# Fitting a nanobody to a Crp-like helix-turn-helix protein

A tyrosine offers a binder a broad aromatic face, and one sits on a helix of this target, a Crp-like helix-turn-helix domain-containing protein from Eubacteriales. The binder is a nanobody of 122 residues. All structures and verdicts on binding here come from computation, not experiment.

Target sequence: MTLTDSSLRYLLAIHHLAQQSTEVSSLALAQAMGVTKPSVTSILTSLMKQGVIVRRRYGKIYITDRGVLYARYYDELVEKILQHFPLAGEGFTPEECYSAAVAMAVSLPAREIDEKCESLYGEDCREGS

Starting nanobody: QVQLQESGGGSVQPGGSLTLSCAASGYTGQILYMGWFRQAPGKENEGVAAIDLAMNITTYADSVKGRFTISRDNAKDTVYLRMNSLKPEDTAIYYCASSKNLRPDFGGFDYWGQGTQVTVSS

The two are predicted to dock like this:
């Protein structure tokens, strides 16, 4: 699976919102991301194509089991990155530090989590080919 | 290090309102999560409200949902707790806490303020 900086941020936001409510709306997601509701459509389409979310009637967003697997992996990786670079707070906002950690996380190979996904669900979770 | 300073505590009658402030100083850029906790006499410390500073996702204890609102000042390292419809059972010392973890499950909070007293009585 290959995620962009933006798509990973949205997946993580959906995962966090889903832990607080059984339903995640496009409005709640847009508010969390600081964008308008129409602005999320292309990223949600990309996430659906990657099998990490589904959309249901009335604009509800649900994270899939595959989506939870990847979201937990990346939450942990982003936290490890932030813990090992504590000086990122020197003149930077929390949002800037988080965005940098996400960018670093997506630049790393997803080999281990792709293999785990295949082991658990019997699906090819690797990008391409 | 991070220092947290609470303010805004005091006494109020039932049904009243108070707003608490928590100002963070020091190496604040590593703070990703801030929250309010309270401890009433003879009771354990209880989480009240929290906010994820990277994504602005808020959480609340069931006992305060709809009455309390956590917010932040984007221009300052400050979070607020607006407490409406206060009840005698809200009487406690309120503590601000911060974490460098995105979700401080089981790992706890790294820094704590000294607390501010809120008293709700007639």
């Amino acid at each position: 699976m290959t995620l962009t900086d933006s798509s990973l941020r949205y997946l993580l936001a959906i995962h966090h919102l889903a832990q607080q409510s059984t339903e995640v709306s496009s409005l709640a997601l847009a508010q969390a991301m600081g964008v308008t509701k129409p602005s999320v459509t292309s990223i949600l389409t990309s996430l659906m194509k990657q099998g990490v979310i589904v959309r249901r009637r009335y604009g509800k967003i649900y994270i899939t089991d595959r989506g939870v697997l990847y979201a937990r992996y990346y939450d942990e990786l982003v936290e490890k990155i932030l813990q090992h670079f504590p000086l990122a707070g020197e003149g930077f906002t929390p949002e800037e530090c988080y965005s940098a950690a996400v960018a670093m996380a997506v630049s790393l190979p997803a080999r281990e989590i792709d293999e785990k996904c295949e082991s658990l669900y019997g699906e090819d979770c690797r990008e391409g080919s | 290090q991070v220092q947290l300073q609470e303010s805004g505590g005091g006494s109020v009658q039932p049904g009243g309102s108070l707003t608490l402030s928590c100002a963070a100083s020091g190496y604040t850029g590593q703070i990703l999560y801030m929250g309010w906790f309270r401890q009433a006499p003879g009771k354990e410390n209880e989480g009240v409200a929290a906010i994820d500073l990277a994504m602005n996702i808020t959480t609340y204890a069931d006992s305060v949902k709809g009455r309390f609102t956590i917010s932040r000042d984007n221009a300052k390292d400050t979070v607020y707790l607006r407490m409406n419809s206060l009840k005698p059972e809200d009487t406690a010392i309120y503590y601000c806490a911060s974490s460098k973890n995105l979700r401080p499950d089981f790992g706890g909070f790294d820094y704590w303020g000294q607390g501010t007293q809120v008293t709700v009585s007639s």

Residues are numbered sequentially along each chain, not by an antibody scheme. Each candidate edits the nanobody and is compared with the reference, the best design so far. The initial reference is the starting nanobody, whose position on the target is uncertain.

## 1. R103K

Problem: R103 lies in the binder's CDR3 loop and has no reliable contacts, since the pose is unsettled. What happens if lysine supplies its positive charge?

Solution: The candidate ranks worse and is dropped. The pose remains uncertain, so contacts cannot explain the difference.

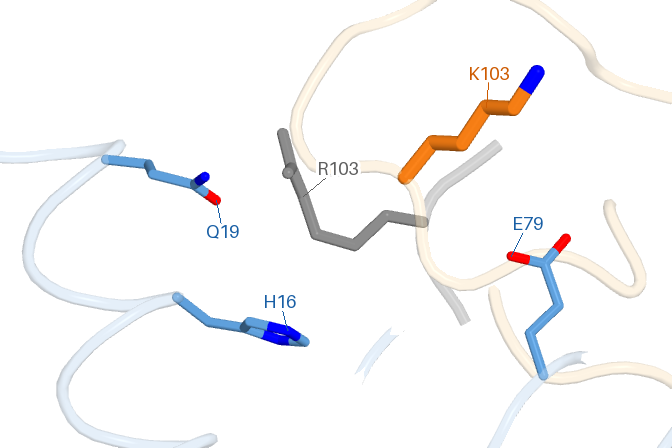
R103K near target H16, Q19 and E79, with the old side chain gray, the new one orange and target residues blue. Each close-up shows one of several predicted models, with close polar atoms joined by dashes; the text goes by what most predictions agree on, which may be fewer bonds.

## 2. N101R

Problem: N101, also in CDR3, likewise has no dependable partner. What does a long, positively charged arginine do here?

Solution: The edit is predicted to boost binding, and this candidate becomes the reference. A credible pose emerges, with R101 against target E79. Attraction between opposite charges may help place the loop.

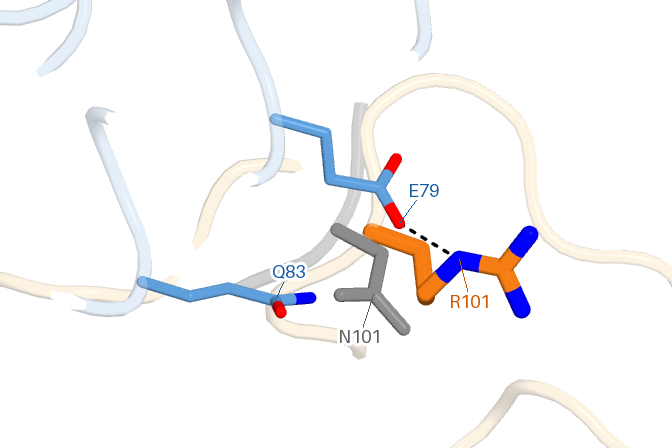
N101R with target E79 and Q83.

## 3. A54I

Problem: A54 in CDR2 rests against target Y98. How does a larger, branched isoleucine fare?

Solution: The ranking is about the same, and the reference stays. I54 adds target P94 while keeping Y98, but binder M55 loses Y98 and binder L102 loses target V78. Gains and losses may cancel.

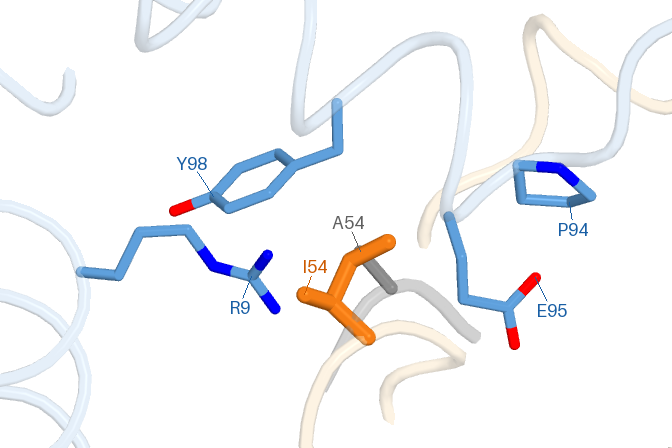
A54I with target R9, P94, E95 and Y98.

## 4. Y33I

Problem: Y33 in the binder's CDR1 only grazes target H16. What follows if isoleucine replaces it?

Solution: The modelled interface deteriorates, and the edit is discarded. The pose becomes uncertain again. So light a contact hardly explains this; perhaps the ring supports the binder's own loops.

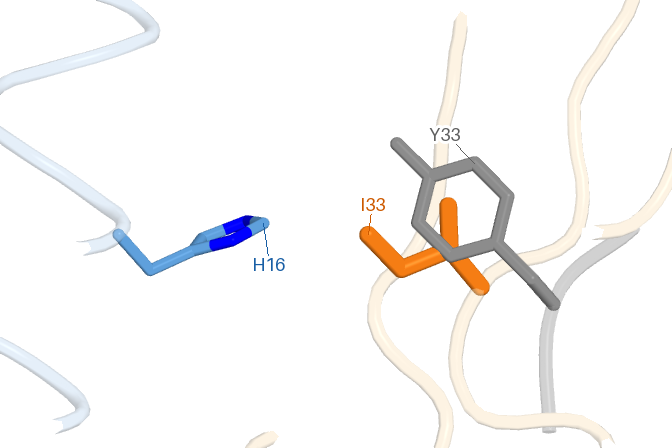
Y33I with target H16.

## 5. A54I, M55F and R103H

Problem: A54 touches target Y98, and its CDR2 neighbour M55 touches target A13, H16 and Y98. R103 lies against target H16 and Q19, hydrogen-bonds to H15 and Q19, and forms a salt bridge with D75. What do these edits do together?

Solution: The candidate ranks far better and becomes the reference, carrying all three forward. I54 meets target P94 and Y98, while F55 keeps methionine's partners and adds target L12, A32 and M33. H103 holds no stable contact. Elsewhere, binder L102 trades target V78 for H16, and binder I57 leaves target A32. A ring filling a largely nonpolar pocket is a plausible explanation, but this candidate cannot apportion the credit.

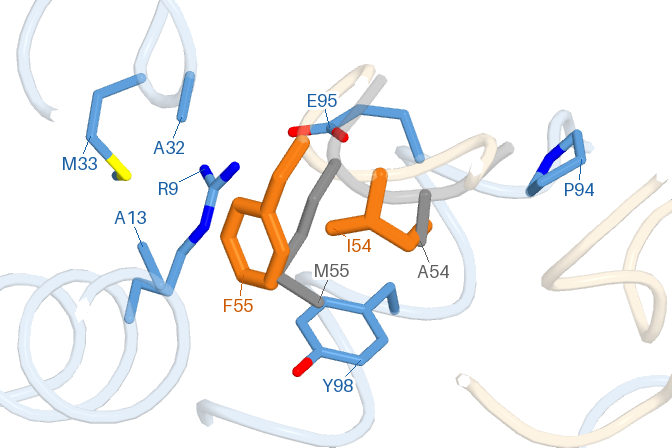
M55F and A54I with target R9, A13, A32, M33, P94, E95 and Y98.

## 6. I57K

Problem: I57 in CDR2 lies against target H16, L17 and Q20. How does lysine, with its carbon chain and charged tip, compare?

Solution: It is predicted to diminish binding sharply and is rejected. K57 keeps the same partners, and binder D52 even gains a hydrogen bond to target H16. The contacts alone do not explain the loss, though shielding a charge from water beside target L17 could be costly.

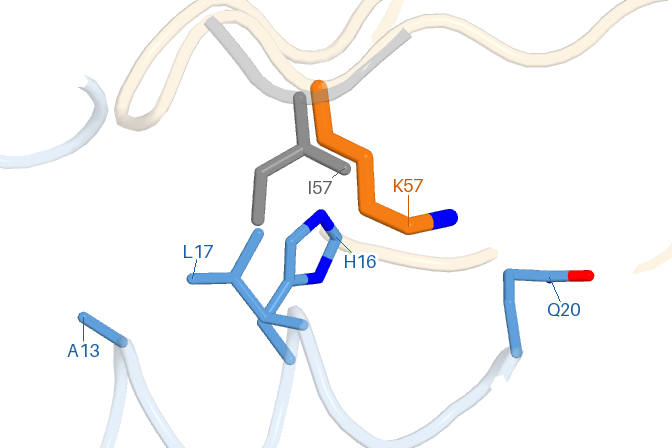
I57K with target A13, H16, L17 and Q20.

## 7. I54L

Problem: Binder I54 touches target P94 and Y98. Leucine has the same atoms but branches farther from the backbone. Does that matter?

Solution: The modelled interface deteriorates greatly, so isoleucine stays. L54 keeps Y98 but exchanges P94 for target E95, and binder F55 loses target L12. The different shape probably disturbs the seating of the neighbouring ring.

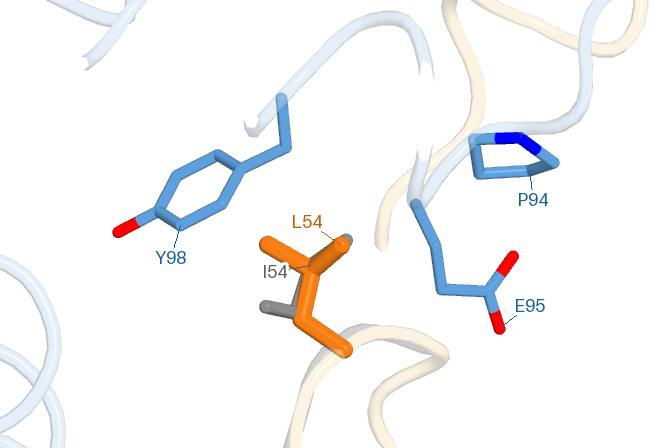
I54L with target P94, E95 and Y98.

## 8. T59S

Problem: T59 in CDR2 brushes target Q20. What does removing its methyl group do?

Solution: Predicted binding is essentially unchanged, and the reference stands. S59 brushes Q20 just as lightly, suggesting that the methyl contributes little.

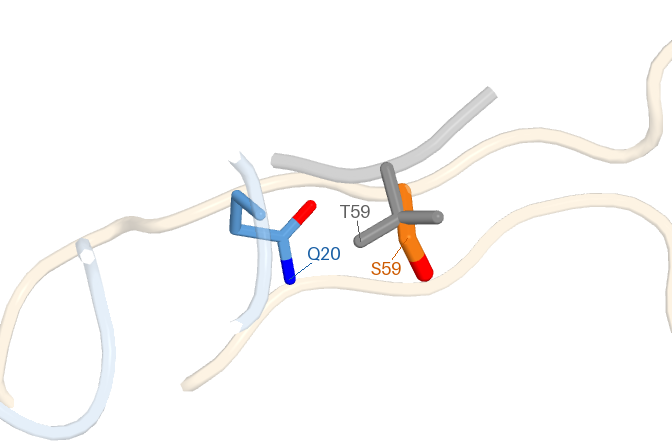
T59S with target Q20.

## 9. I54V, F55L and P104N

Problem: I54 touches target P94 and Y98, F55 contacts target L12, A13, H16, A32, M33 and Y98, and P104 in CDR3 skims target Q19. What comes of two smaller nonpolar side chains and an asparagine in place of the proline?

Solution: This combination ranks far worse, and none of it is kept. V54 retains only Y98, L55 retains only A13 and A32, and N104 settles against Q19. Thinner packing in CDR2 is a likely cause, though no single edit can be blamed.

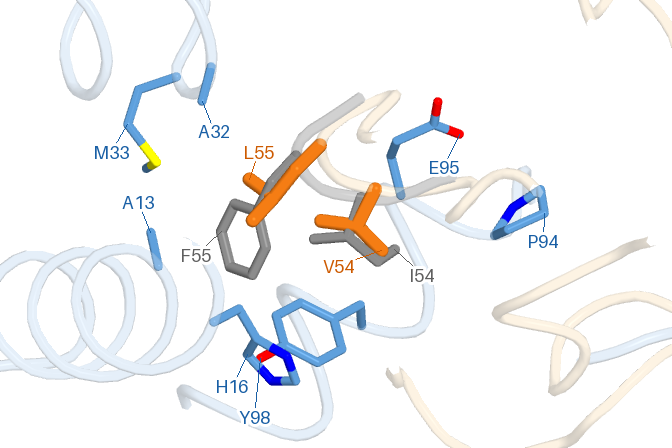
F55L and I54V with target A13, H16, A32, M33, P94, E95 and Y98.

## 10. F55I

Problem: Binder F55 spans the target pocket from L12 and M33 across to H16 and Y98. What happens with isoleucine, hydrophobic but not aromatic, as the only edit?

Solution: Binding is predicted to diminish greatly, and F55 stays. I55 reaches only target A13 and A32. Binder L53 and I54 both lose target P94, although binder Y27 gains target A88. Hydrophobicity alone seems insufficient without the ring's size and shape.

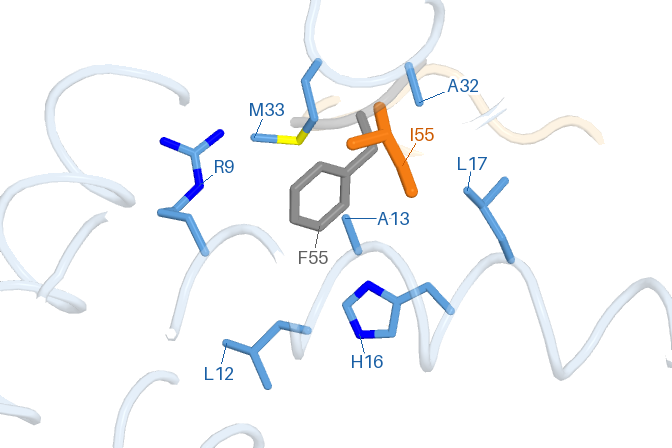
F55I with target R9, L12, A13, H16, L17, A32 and M33.

## 11. I57L

Problem: Binder I57 again has target H16, L17 and Q20 as neighbours. How does its isomer leucine fare?

Solution: The two rank about equally, so the reference is retained. L57 keeps the same contacts. Taken with the lysine result, this suggests that nonpolar character matters here more than branching.

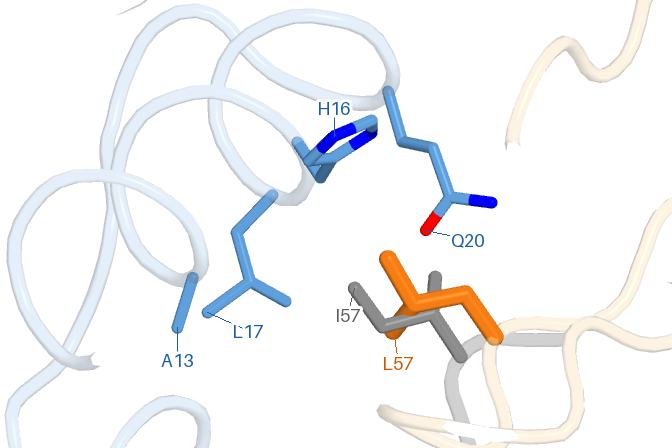
I57L with target A13, H16, L17 and Q20.

## 12. L102Y

Problem: L102 in CDR3 sits against target H16 and Y98. What does a tyrosine ring change?

Solution: The modelled interface holds level, and the edit is not adopted. Y102 keeps H16, loses Y98 and forms a backbone hydrogen bond to target E79, while binder L53 loses target P94. The exchange appears roughly even.

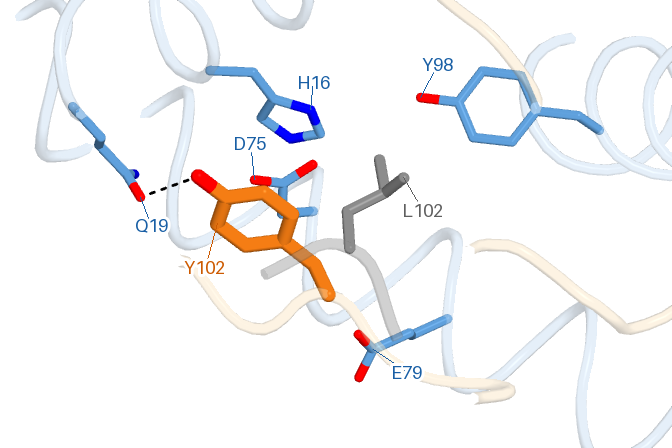
L102Y with target H16, Q19, D75, E79 and Y98.

## 13. L32Y

Problem: L32 in the binder's CDR1 touches target L82. What does tyrosine do at this position?

Solution: The modelled interface improves, making this candidate the reference. Y32 keeps L82 and extends to target P94, which binder L53 gives up. Binder K100 gains a backbone hydrogen bond to target Q83, and binder L102 moves from target H16 toward E79 and L82. The ring probably bridges the leucine and proline, and may help CDR3 settle.

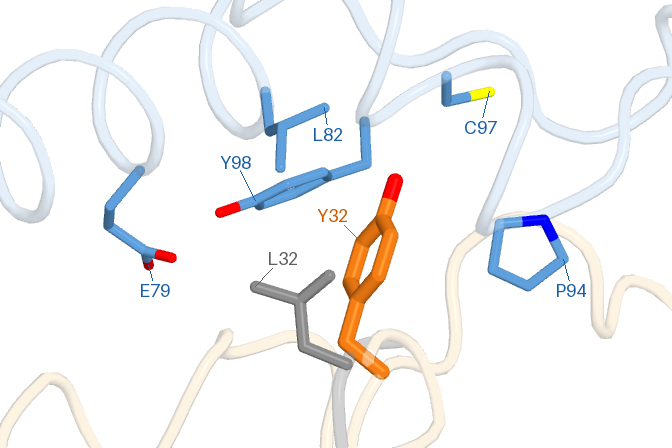
L32Y with target E79, L82, P94, C97 and Y98.

## 14. I54K

Problem: Binder I54 still touches target P94 and Y98, with the acidic E95 nearby. How does a positively charged lysine fare?

Solution: It ranks far worse and is set aside. K54 keeps only Y98 and forms no salt bridge. Binder Y33 gains a hydrogen bond to target H16, but binder H103 loses a contact with H16, and the backbone hydrogen bonds from binder K100 and L102 to target Q83 and E79 vanish. A long, charged side chain apparently unsettles the interface as far away as CDR3.

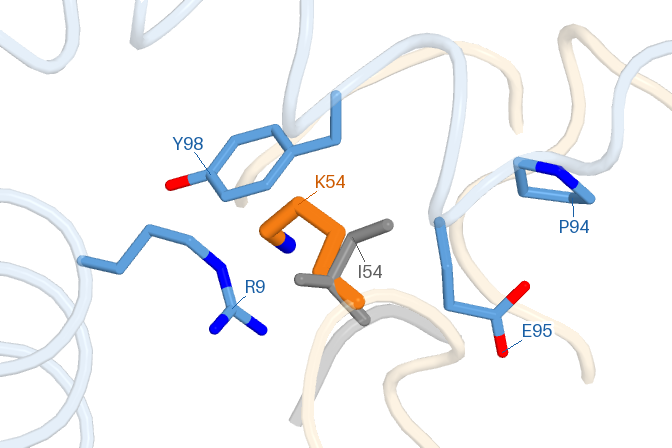
I54K with target R9, P94, E95 and Y98.

## 15. L102M

Problem: Binder L102 now contacts target V78, E79, L82 and Y98, and its backbone hydrogen-bonds to E79. What does a flexible methionine do?

Solution: Predicted binding scarcely moves, and leucine stays. M102 lies against target H16 and Y98 and preserves the backbone bond. As with tyrosine, the position seems able to accommodate different bulky, uncharged side chains.

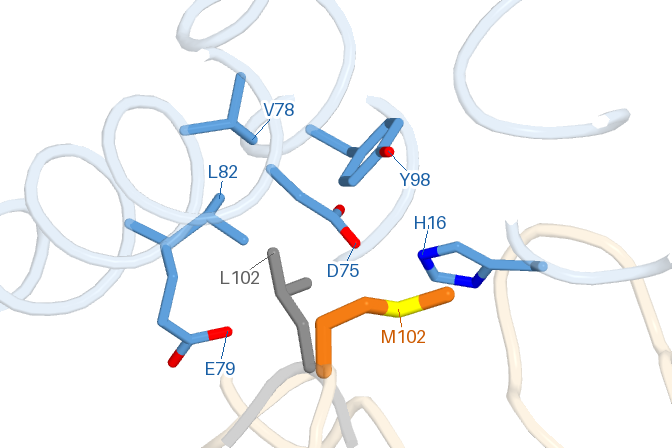
L102M with target H16, D75, V78, E79, L82 and Y98.

## 16. F55M

Problem: Binder F55 touches target L12, A13, H16, A32, M33 and Y98. With the other adopted edits in place, what happens if the original methionine returns?

Solution: The modelled interface deteriorates severely, so F55 remains. M55 keeps A13, A32 and Y98 but loses L12, H16 and M33, while binder T59 gains a hydrogen bond to target Q20. This reversal isolates the value of phenylalanine, whose broad ring probably fills space that a slender chain cannot.

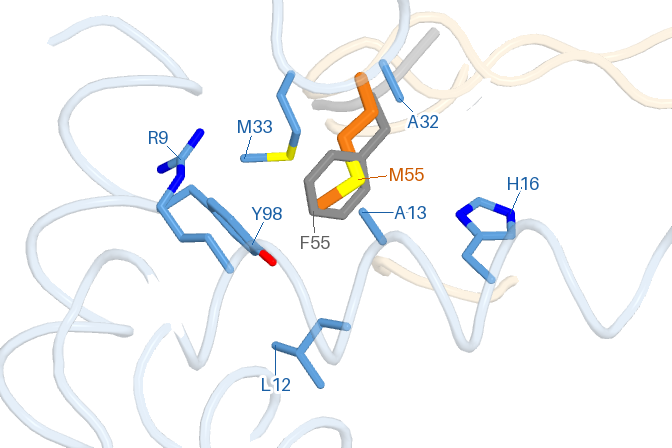
F55M with target R9, L12, A13, H16, A32, M33 and Y98.

## 17. Q30S

Problem: Q30 in CDR1 rests on A88 in a target loop. What does shortening it to serine do?

Solution: The candidate ranks about level with the reference, which is kept. S30 makes only glancing contact with A88, so the fuller contact seems to matter little.

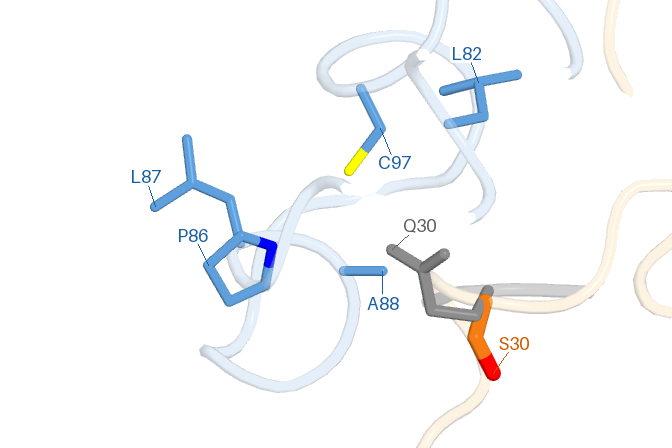
Q30S with target L82, P86, L87, A88 and C97.

## What the target wants

Candidate 13 is the best design overall, carrying L32Y, A54I, M55F, N101R and R103H. It ranks far better than the start, and its interface is predicted with confidence.

Final nanobody: QVQLQESGGGSVQPGGSLTLSCAASGYTGQIYYMGWFRQAPGKENEGVAAIDLIFNITTYADSVKGRFTISRDNAKDTVYLRMNSLKPEDTAIYYCASSKRLHPDFGGFDYWGQGTQVTVSS

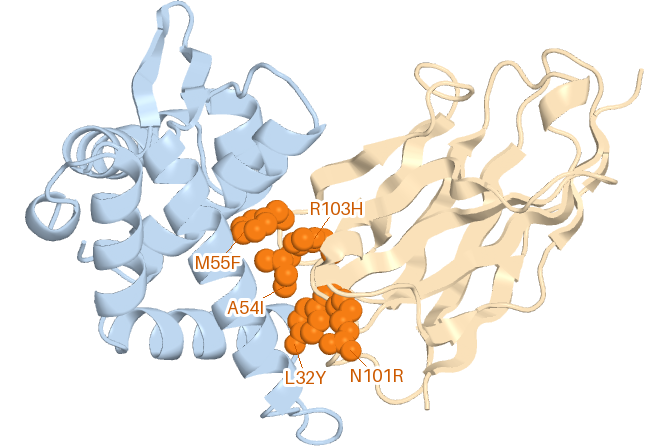
The whole final complex, with the target pale blue, the binder pale orange and side chains that differ from the start as orange spheres.

The predictions favor a nonpolar CDR2 centred on phenylalanine at binder position 55, among target L12, A13, H16, A32, M33 and Y98. Beside it they favor isoleucine at 54, against target P94 and Y98, although it offers no advantage over alanine before F55 and H103 arrive. Position 57 takes isoleucine or leucine against target H16, L17 and Q20. In CDR1, tyrosine is favored at 32, spanning target L82 and P94.

CDR3 meets a more acidic surface. The predictions favor arginine at 101, which forms a salt bridge with target E79 in the final model. Binder K100 and L102 supply backbone hydrogen bonds to target Q83 and E79, and binder F106 lies against target D75, E76 and E79. Binder H103 touches target H16 and hydrogen-bonds to D75, but its edit is never tested alone. There is latitude at binder positions 30 and 59, which accept serine, and at 102, which accepts tyrosine or methionine.

The predictions argue against isoleucine at 33 and lysine at 103, both tried only in early designs. They argue most strongly against lysine at 54 or 57, leucine at 54, and exchanging the ring at 55 for isoleucine or methionine.